# Side-chain recognition between a minibinder and a Fis family regulator

The target was a Fis family transcriptional regulator from Burkholderiaceae, possibly a single domain of the full protein. The site was largely helical, with a short stretch of loop, and offered aliphatic, aromatic and polar side chains.

Target sequence: MSKRRRHRGRPARETGALPSVIRFSRGAELQLQLVPHVELEKLRDGTATEESWHTLAFRINVGQMLAQQHFAHAGDVLDAMARGVVAVAEVGKRFRRVGRFGCTGDEFRAIGAALTLTDDMQEATTRRQQLHATQTVYALATQRGAAATGELLPTRHA

Starting minibinder, 68 residues: MSEIQKKVHKIIKELFEVAFTTGNRDRVDRLIAKIKSLDPETYKEFKKSPGFKYIKYYLFLLKEEEKK

A model of the two together, with the target as the first chain:
């Protein structure tokens, strides 16, 4: 039970002060980011499951949401995220058609780049922004059904 | 979507907020129990979702951080 103490005296009245949002250590944050990257490797090596694909699709759509909400003027970011969304959707469509998960080299690179951008955007956004994006993706996936999860957001930029 | 399903999805949104902000385990457990009690079918689908996987990861990591 330690007393609350500011290392620097912030002069402004911070109503609500710092939010009581829990901050993970750097190592813990990296562990969270690794989860989708591991699932992507499973697409390449043929061990991916339907859960693997859903994890990738969910993460990529969170990244797409972050890009549209907070990086809307960064055309390169929007384009790379859109390529990732299309790629993960194609993987899902192929699975529904032939019953196996796999990705082409181009799809692997597009999904991987989108995951890396999502990690970068997560580090450049607040936990509240990330929470809102995650809640929105969950709501869209629920309303539209799991089969449409790969392209929850329009791939055309606004 | 039924009225009960709508209520459960609102509780799921609160669960995301609690897990991502305070990580209060008693509140998380109570919300999960409430979801399961109100609509077991929606609970089964939620448990399979990547959203639930991330909540479990956040809670697991918070527990590990507190042990240090």
């Amino acid at each position: 039970m330690s007393k609350r103490r500011r290392h620097r005296g912030r002069p402004a009245r911070e109503t609500g002060a710092l939010p009581s949002v829990i901050r993970f250590s750097r190592g813990a944050e990296l562990q969270l980011q690794l989860v989708p990257h591991v699932e992507l490797e499973k697409l390449r090596d043929g061990t991916a499951t339907e859960e693997s694909w859903h994890t990738l699709a969910f993460r990529i759509n969170v990244g797409q949401m972050l890009a549209q909400q907070h990086f809307a003027h960064a055309g390169d970011v929007l384009d790379a995220m859109a390529r990732g969304v299309v790629a993960v959707a194609e993987v899902g469509k192929r699975f529904r058609r032939v019953g196996r998960f796999g990705c082409t080299g181009d799809e692997f690179r597009a999904i991987g780049a989108a995951l890396t951008l999502t990690d970068d955007m997560q580090e450049a956004t607040t936990r509240r922004q990330q929470l809102h994006a995650t809640q929105t993706v969950y709501a869209l996936a629920t309303q539209r059904g799991a089969a449409a999860t790969g392209e929850l957001l329009p791939t055309r930029h606004a | 979507m039924s009225e009960i399903q709508k209520k459960v999805h609102k509780i799921i949104k609160e669960l995301f907020e609690v897990a991502f902000t305070t990580g209060n385990r008693d509140r998380v457990d109570r919300l999960i129990a409430k979801i399961k009690s109100l609509d077991p079918e929606t609970y089964k689908e939620f448990k399979k979702s990547p959203g639930f996987k991330y909540i479990k990861y956040y809670l697991f990591l918070l527990k590990e951080e507190e042990k240090k």

All structures and effects on binding described here came from a model's predictions, and none was measured. Each trial mutated the reference, the best design up to that point, and its mutations were carried forward only if the variant outranked it.

## Trial 1: M1N and F20V

Binder Met1, at the terminus, became asparagine, and Phe20 in helix 1 became valine. Neither had assignable contacts, because the starting design could not be placed confidently. The variant scored below the start. Its placement was also uncertain, leaving no structural explanation.

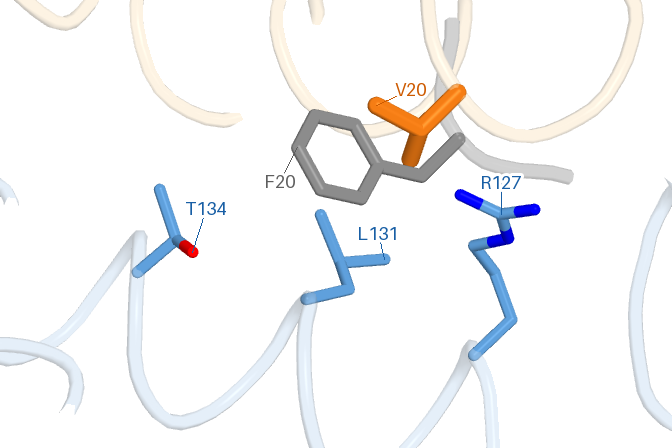
F20V near target Arg127, Leu131 and Thr134, with the old side chain gray, the new one orange and target residues blue. The close-ups each come from a single predicted structure, whose polar contacts are dashed; the text goes by what most predictions agree on, which may be fewer bonds.

## Trial 2: K13L and K68Q

Leucine replaced Lys13 in helix 1 and glutamine replaced the terminal Lys68, again with no known contacts to lose. Computed binding went up, and this became the reference. A defined complex emerged, with Leu13 against target Gln135 and Tyr138 and a backbone hydrogen bond to Gln135. Gln68 found no lasting partner, so nonpolar packing at position 13 was the likelier cause, though it was not tested alone.

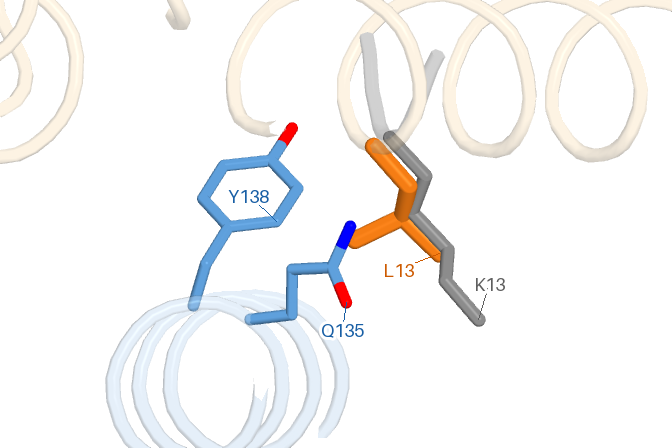
K13L beside target Gln135 and Tyr138.

## Trial 3: E17P

Glu17 in helix 1, which lay against target Leu131, became proline. The mutation was expected to reduce affinity. The model no longer settled on a binding position, perhaps because proline lacks the amide hydrogen that sustains a helix.

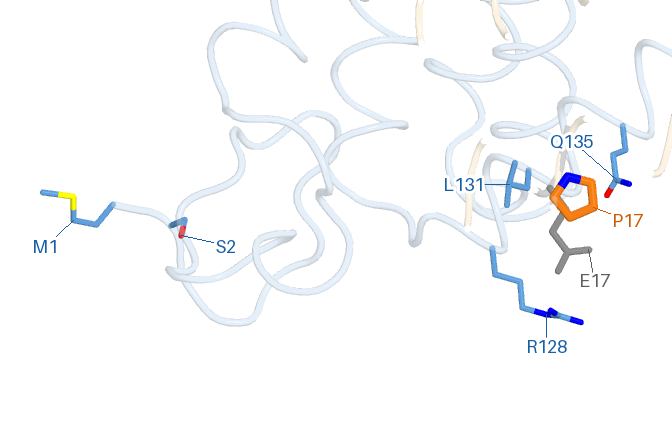
E17P with target Arg128, Leu131 and Gln135.

## Trial 4: F20Y and T21L

Binder Phe20 touched target Leu131 and Thr134 and made a backbone hydrogen bond to Arg127. Thr21 touched target Val21 and paired its backbone with that of Ile22. With tyrosine and leucine in their places, the design was predicted to bind more tightly, and both were kept.

Tyr20 preserved the packing, though not the hydrogen bond in this model. Leu21 retained threonine's contacts and also reached target Arg128 and Leu131. That added nonpolar coverage may have outweighed binder Leu61 losing touch with target Phe24.

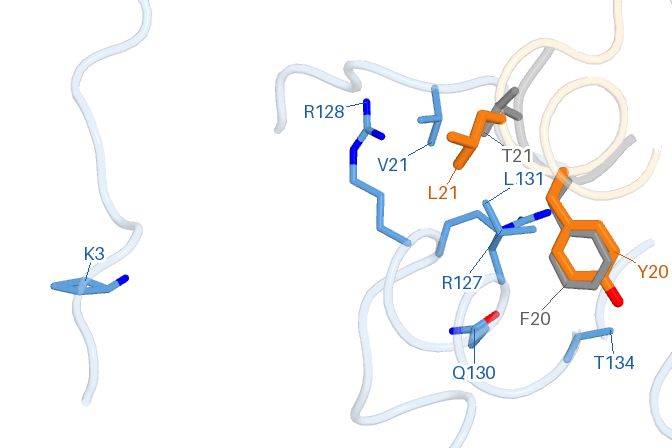
F20Y and T21L among target Val21, Arg127, Arg128, Leu131 and Thr134.

## Trial 5: G23S, E45R, Y57W and Y58F

In the binder, loop residue Gly23 grazed target Ile22, and Glu45 in helix 3 touched Ala148. In helix 4, Tyr57 covered target Leu32 and Val35, and Tyr58 met Phe24. The fourfold mutant was less likely to bind, by the model.

Trp57 kept the same partners, Ser23 met target Arg23, and Phe58 spread across Arg23, Phe24 and Leu32. Arg45 only brushed Ala147. Binder Leu61 regained target Phe24, but binder Lys53 lost its hydrogen bond to Thr55. These mixed changes singled out no cause.

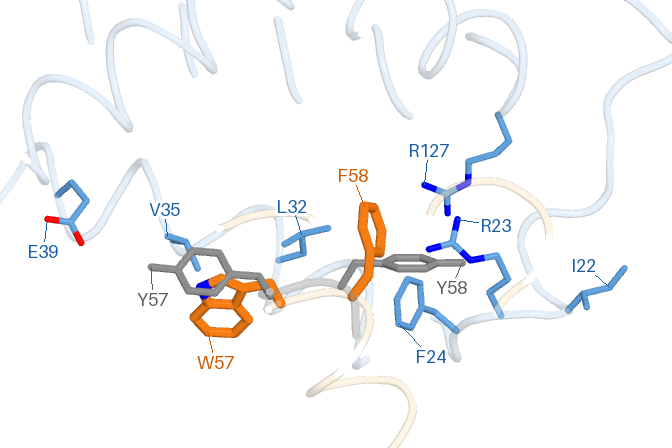
Y57W and Y58F facing target Arg23, Phe24, Leu32 and Val35.

## Trial 6: E17Y and G23A

Binder Glu17, on target Leu131, became tyrosine, while Gly23, just touching target Ile22, became alanine. Computed binding fell sharply, and no reliable placement remained. The ring may have crowded the interface, or the loop may have needed glycine's flexibility.

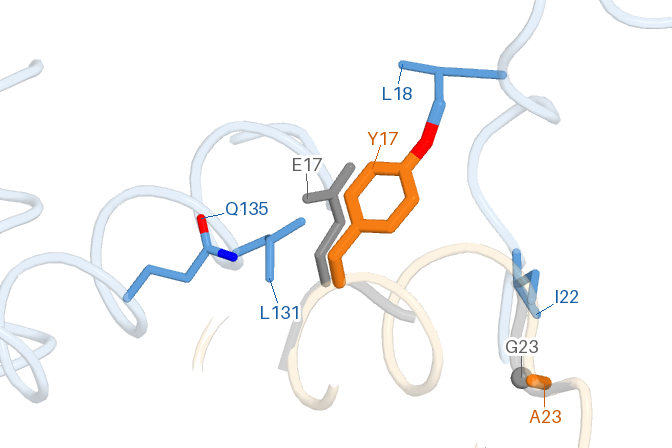
E17Y and G23A near target Ile22, Leu131 and Gln135.

## Trial 7: G51P

Gly51, early in helix 4, had minimal contact with target Phe58. Proline there was expected to enhance affinity and was carried forward.

Its ring packed against Phe58 as the binder shifted. Binder Phe16 traded target Thr134 for Gln135, and binder Tyr54 reached Leu32, while Lys53 gave up its bonds to target Glu39 and Thr55. Proline is well tolerated in a helix's first turn, where it probably supplied both rigidity and nonpolar surface.

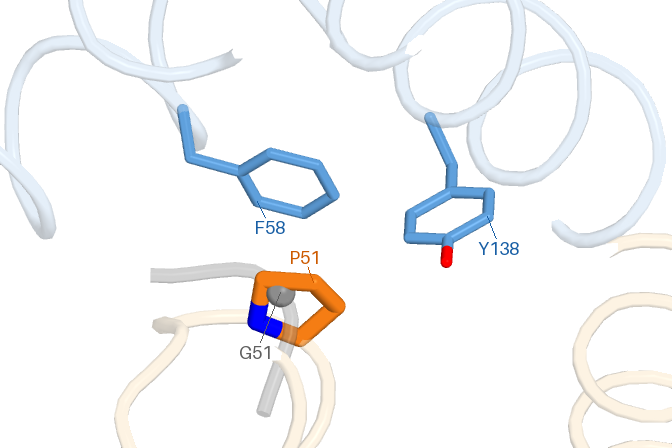
G51P beside target Phe58 and Tyr138.

## Trial 8: I12V

Ile12 in helix 1, resting on target Tyr138, was shortened to valine. The design was predicted to bind more weakly. Val12 still reached the ring, and binder Phe16 and Tyr54 gained target Thr134 and Thr55, respectively. The contacts did not explain the decline, though one fewer carbon may have loosened the fit.

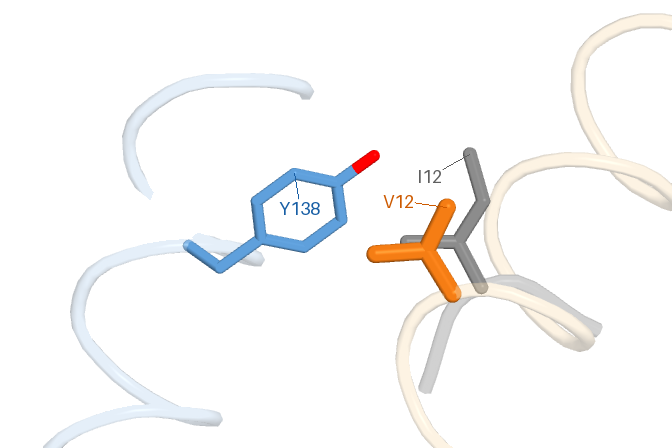
I12V against target Tyr138.

## Trial 9: F46Q and Y58T

Phe46 in helix 3 skimmed target Tyr138, while binder Tyr58 now spanned target Ile22, Phe24 and Leu32. Glutamine and threonine in these positions scored far below the reference.

Gln46 remained marginal and Thr58 kept only Phe24. The binder moved, with Glu65 gaining a hydrogen bond to the backbone of target Ser25. Threonine was probably too short to bridge the hydrophobic patch, although losing Phe46 could also have disturbed the binder's core.

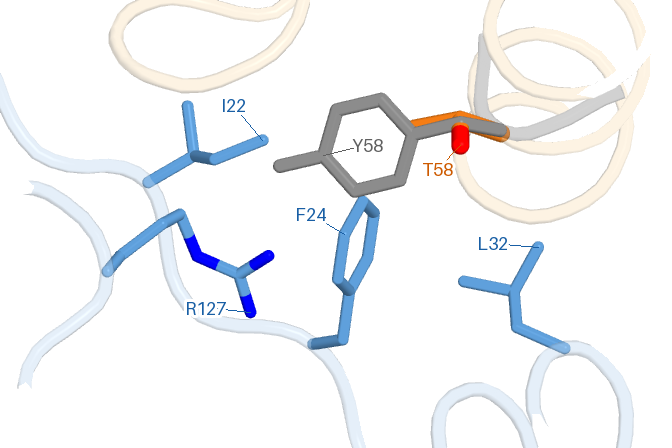
Y58T with target Ile22, Phe24 and Leu32.

## Trial 10: L21Y and L61I

Binder Leu21 lay on target Arg127, Arg128 and Leu131, and Leu61 in helix 4 lay on Ala28, Gln31 and Leu32. Changing them to tyrosine and isoleucine was expected to reduce affinity greatly.

Tyr21 exchanged Arg127 for Leu18, and Ile61 lost Gln31. In the shifted complex, binder Tyr54 also left Leu32, although Glu65 bonded to the Ser25 backbone. Both sites may have preferred leucine's shape.

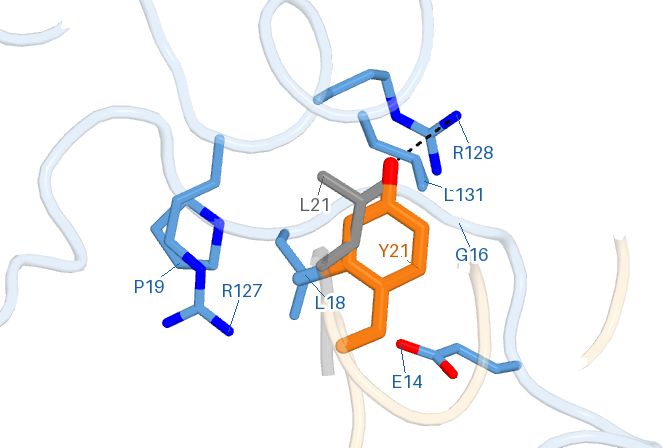
L21Y among target Leu18, Arg127, Arg128 and Leu131.

## Trial 11: I12Y, N24M, Y54I and E65N

Binder Ile12 touched target Tyr138, Tyr54 touched Leu32, and Glu65 hydrogen-bonded to Ser25, while loop residue Asn24 had no steady partner. With all four replaced, the design was much less likely to bind, by the model. It had no dependable position, and with three contact points altered together, the cause stayed unresolved.

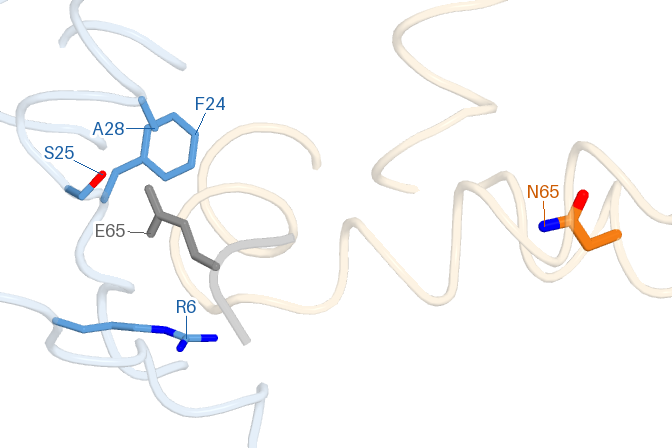
E65N near target Phe24, Ser25 and Ala28, with the variant laid onto the earlier design's pose.

## Trial 12: L62I

Leu62 in helix 4, which touched target Ile22, became its isomer isoleucine. Computed binding went down. The binder shifted and Ile62 held no consistent contact. Branching next to the backbone may have suited this helical position poorly.

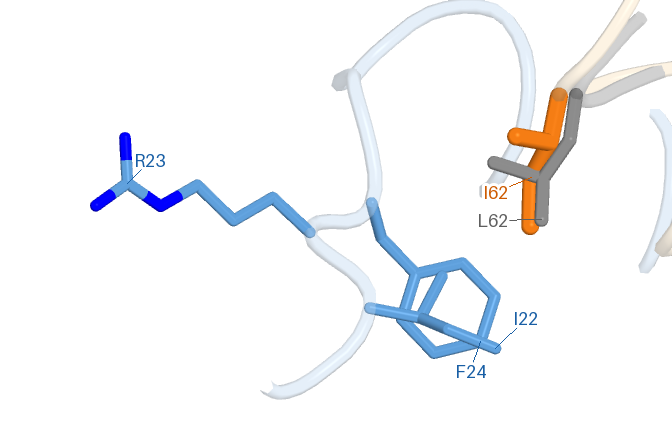
L62I near target Ile22, Arg23 and Phe24.

## Trial 13: L61V and E66R

Valine replaced binder Leu61, on target Ala28, Gln31 and Leu32, and arginine replaced Glu66, which had no regular partner. Predicted binding weakened.

Arg66 stayed unengaged, while Val61, like isoleucine before it, lost Gln31. As the binder moved, Tyr54 went from target Leu32 to Phe58, Lys53 met Glu51, and Glu65 bonded to the Ser25 backbone. The repeated loss suggested that leucine's reach mattered.

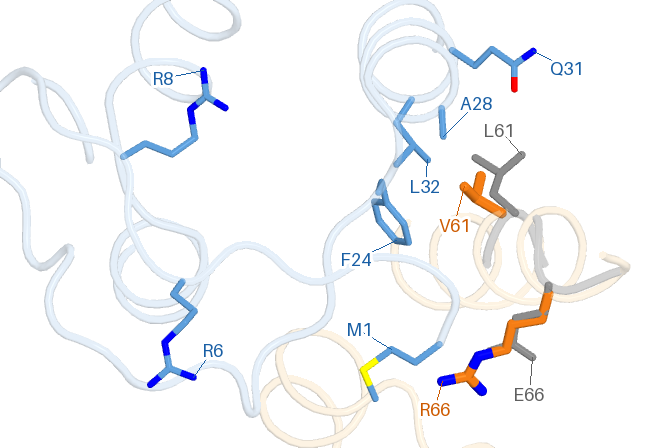
L61V and E66R with target Phe24, Ala28, Gln31 and Leu32.

## Trial 14: L21W and E65Y

Aromatic residues replaced binder Leu21, on target Arg127, Arg128 and Leu131, and Glu65, the hydrogen-bond partner of target Ser25. The variant scored far below the reference and could not be placed with confidence. Crowding at position 21 would fit the earlier tyrosine result, but losing the carboxylate was equally plausible.

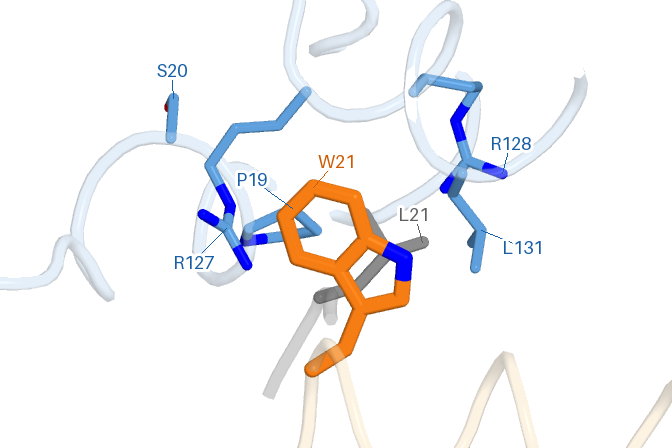
L21W among target Arg127, Arg128 and Leu131.

## Trial 15: E65A and E66F

Binder Glu65, bonded to target Ser25, became alanine, and its unengaged neighbour Glu66 became phenylalanine. Computed binding dropped steeply.

Ala65 made no lasting contact. Phe66 found target Ile22 in a shifted complex, where binder Phe16 gained Thr134 and Tyr54 gained Phe58. The extra packing apparently could not make up for the lost hydrogen bond or the two lost charges.

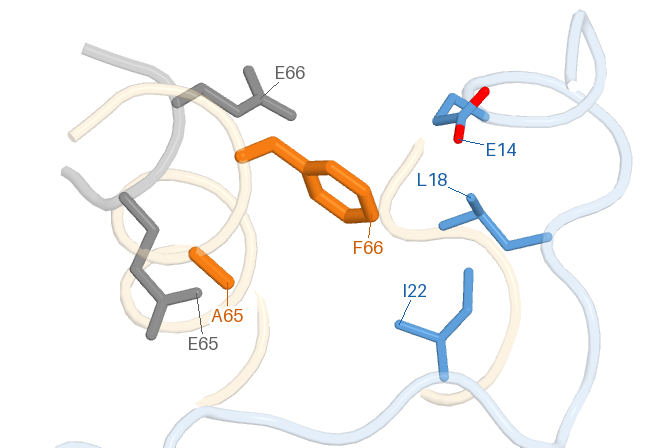
E65A and E66F near target Glu14, Leu18 and Ile22, with the old binder laid onto the new pose.

## Trial 16: Y54H and Y57L

Two tyrosines in helix 4 shared target Leu32, with Tyr57 also touching Val35. Histidine at 54 and leucine at 57 were predicted to tighten binding, and both entered the reference.

Each still touched Leu32, but the Val35 contact disappeared. No new contact explained the gain. Smaller side chains may have let the helix seat more comfortably.

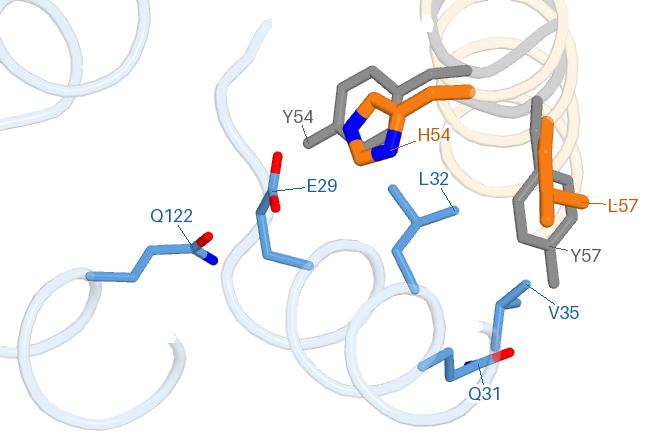
Y54H and Y57L beside target Leu32 and Val35.

## Trial 17: H9L

His9 in helix 1 hydrogen-bonded to target Tyr138 and packed against Thr142. Leucine there was expected to reduce affinity severely.

Leu9 had no steady partner and the binder shifted. Binder Tyr20 lost its backbone bond to target Arg127, present in the reference, and Tyr58 lost Leu32. These distant effects of one mutation suggested that the imidazole helped hold the whole interface in register.

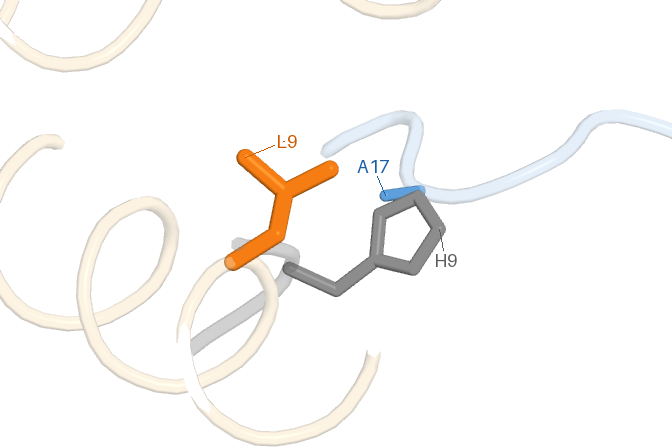
H9L near target Ala17, with the old binder laid onto the new pose.

## Trial 18: L61S and E65H

Binder Leu61 covered target Ala28, Gln31 and Leu32, while Glu65 now formed a salt bridge with Arg23 as well as its bond to Ser25. With serine and histidine substituted, the design was predicted to bind far more weakly.

Ser61 only brushed target residues 23 to 25 and Ala28, and His65 merely packed on Arg23. Binder Tyr58 left Leu32 to pack and hydrogen-bond with Arg127, which lost its packing with Tyr20. Hydrophobic and polar anchoring were both lost, and either could have been responsible.

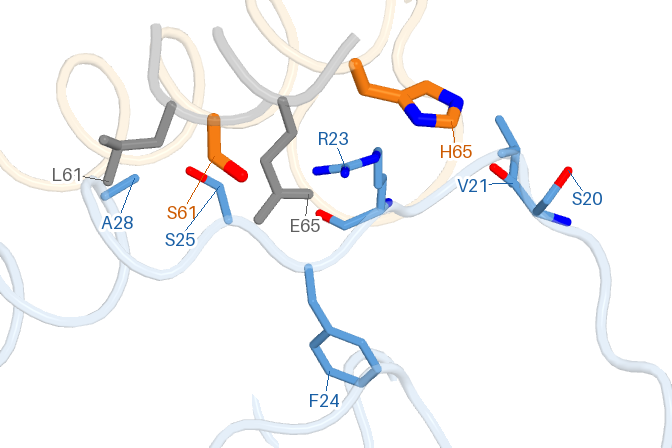
L61S and E65H near target Arg23, Phe24, Ser25 and Ala28, with the old binder laid onto the new pose.

## Trial 19: Y20M, N24D, P50A and L62H

Binder Tyr20 touched target Arg127, Leu131 and Thr134, and Asn24 had no regular partner. Pro50 in helix 4 lay on target His54, Thr55 and Phe58, and Leu62 now touched Ser25. The variant carrying all four mutations scored above the reference and replaced it.

Met20 kept the backbone bond to Arg127 but moved its packing from that residue to Gln130. Asp24 remained free, Ala50 lost Thr55, and His62 met target Phe24. In the shifted complex, binder Phe16 gained Phe58 and Thr134, and Pro51 gained Tyr138, while binder Phe46 left Tyr138 and binder His54 left Leu32. Flexible methionine may have eased this repacking, but no mutation was isolated.

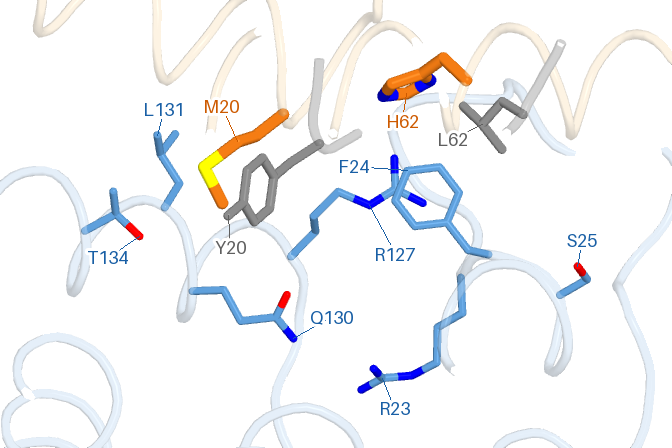
Y20M and L62H with target Phe24, Arg127, Gln130, Leu131 and Thr134.

## The final design and the target's preferences

The design from trial 19 was the best overall. It scored far above the start, with a confidently predicted interface.

Final sequence: MSEIQKKVHKIILELFEVAMLTGDRDRVDRLIAKIKSLDPETYKEFKKSAPFKHIKLYLFLHKEEEKQ

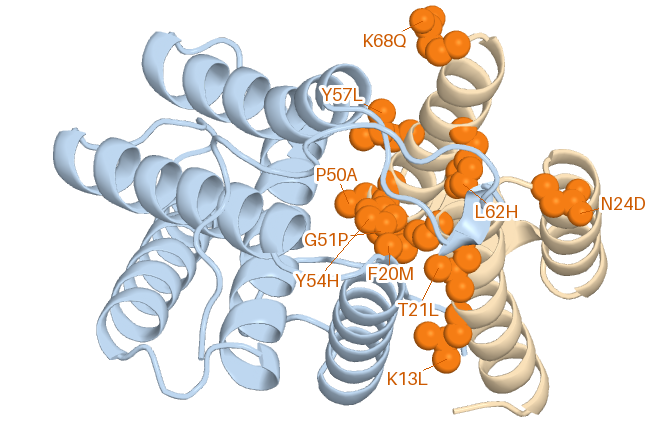
The final complex, with the target pale blue, the binder pale orange and side chains that differ from the start as orange spheres.

The predictions favored two helices with largely nonpolar contacts and polar anchors at the edges. In helix 1, they favored His9 for its hydrogen bond to target Tyr138, with Ile12, Leu13 and Phe16 packed around that ring. Glu17, Met20 and Leu21 surrounded target Leu131, with position 20 also accepting aromatic residues.

In helix 4, the model favored compact Ala50 and Pro51 against target Phe58, with His54 alongside. Binder Leu57, Tyr58, Leu61 and His62 covered the patch formed by target Phe24, Ala28 and Leu32. Binder Lys53 formed salt bridges with target Glu39 and Glu51, although an earlier design advanced while losing its polar bonds. Binder Glu65 hydrogen-bonded to target Ser25, and every variant lacking it fared much worse, though always with other mutations present.

Single mutations argued against leucine at binder position 9, valine at 12, proline at 17 and isoleucine at 62. Less directly, the predictions favored avoiding aromatic bulk at 21, a small residue at 58, shorter or β-branched replacements for Leu61, and loss of the carboxylate at 65.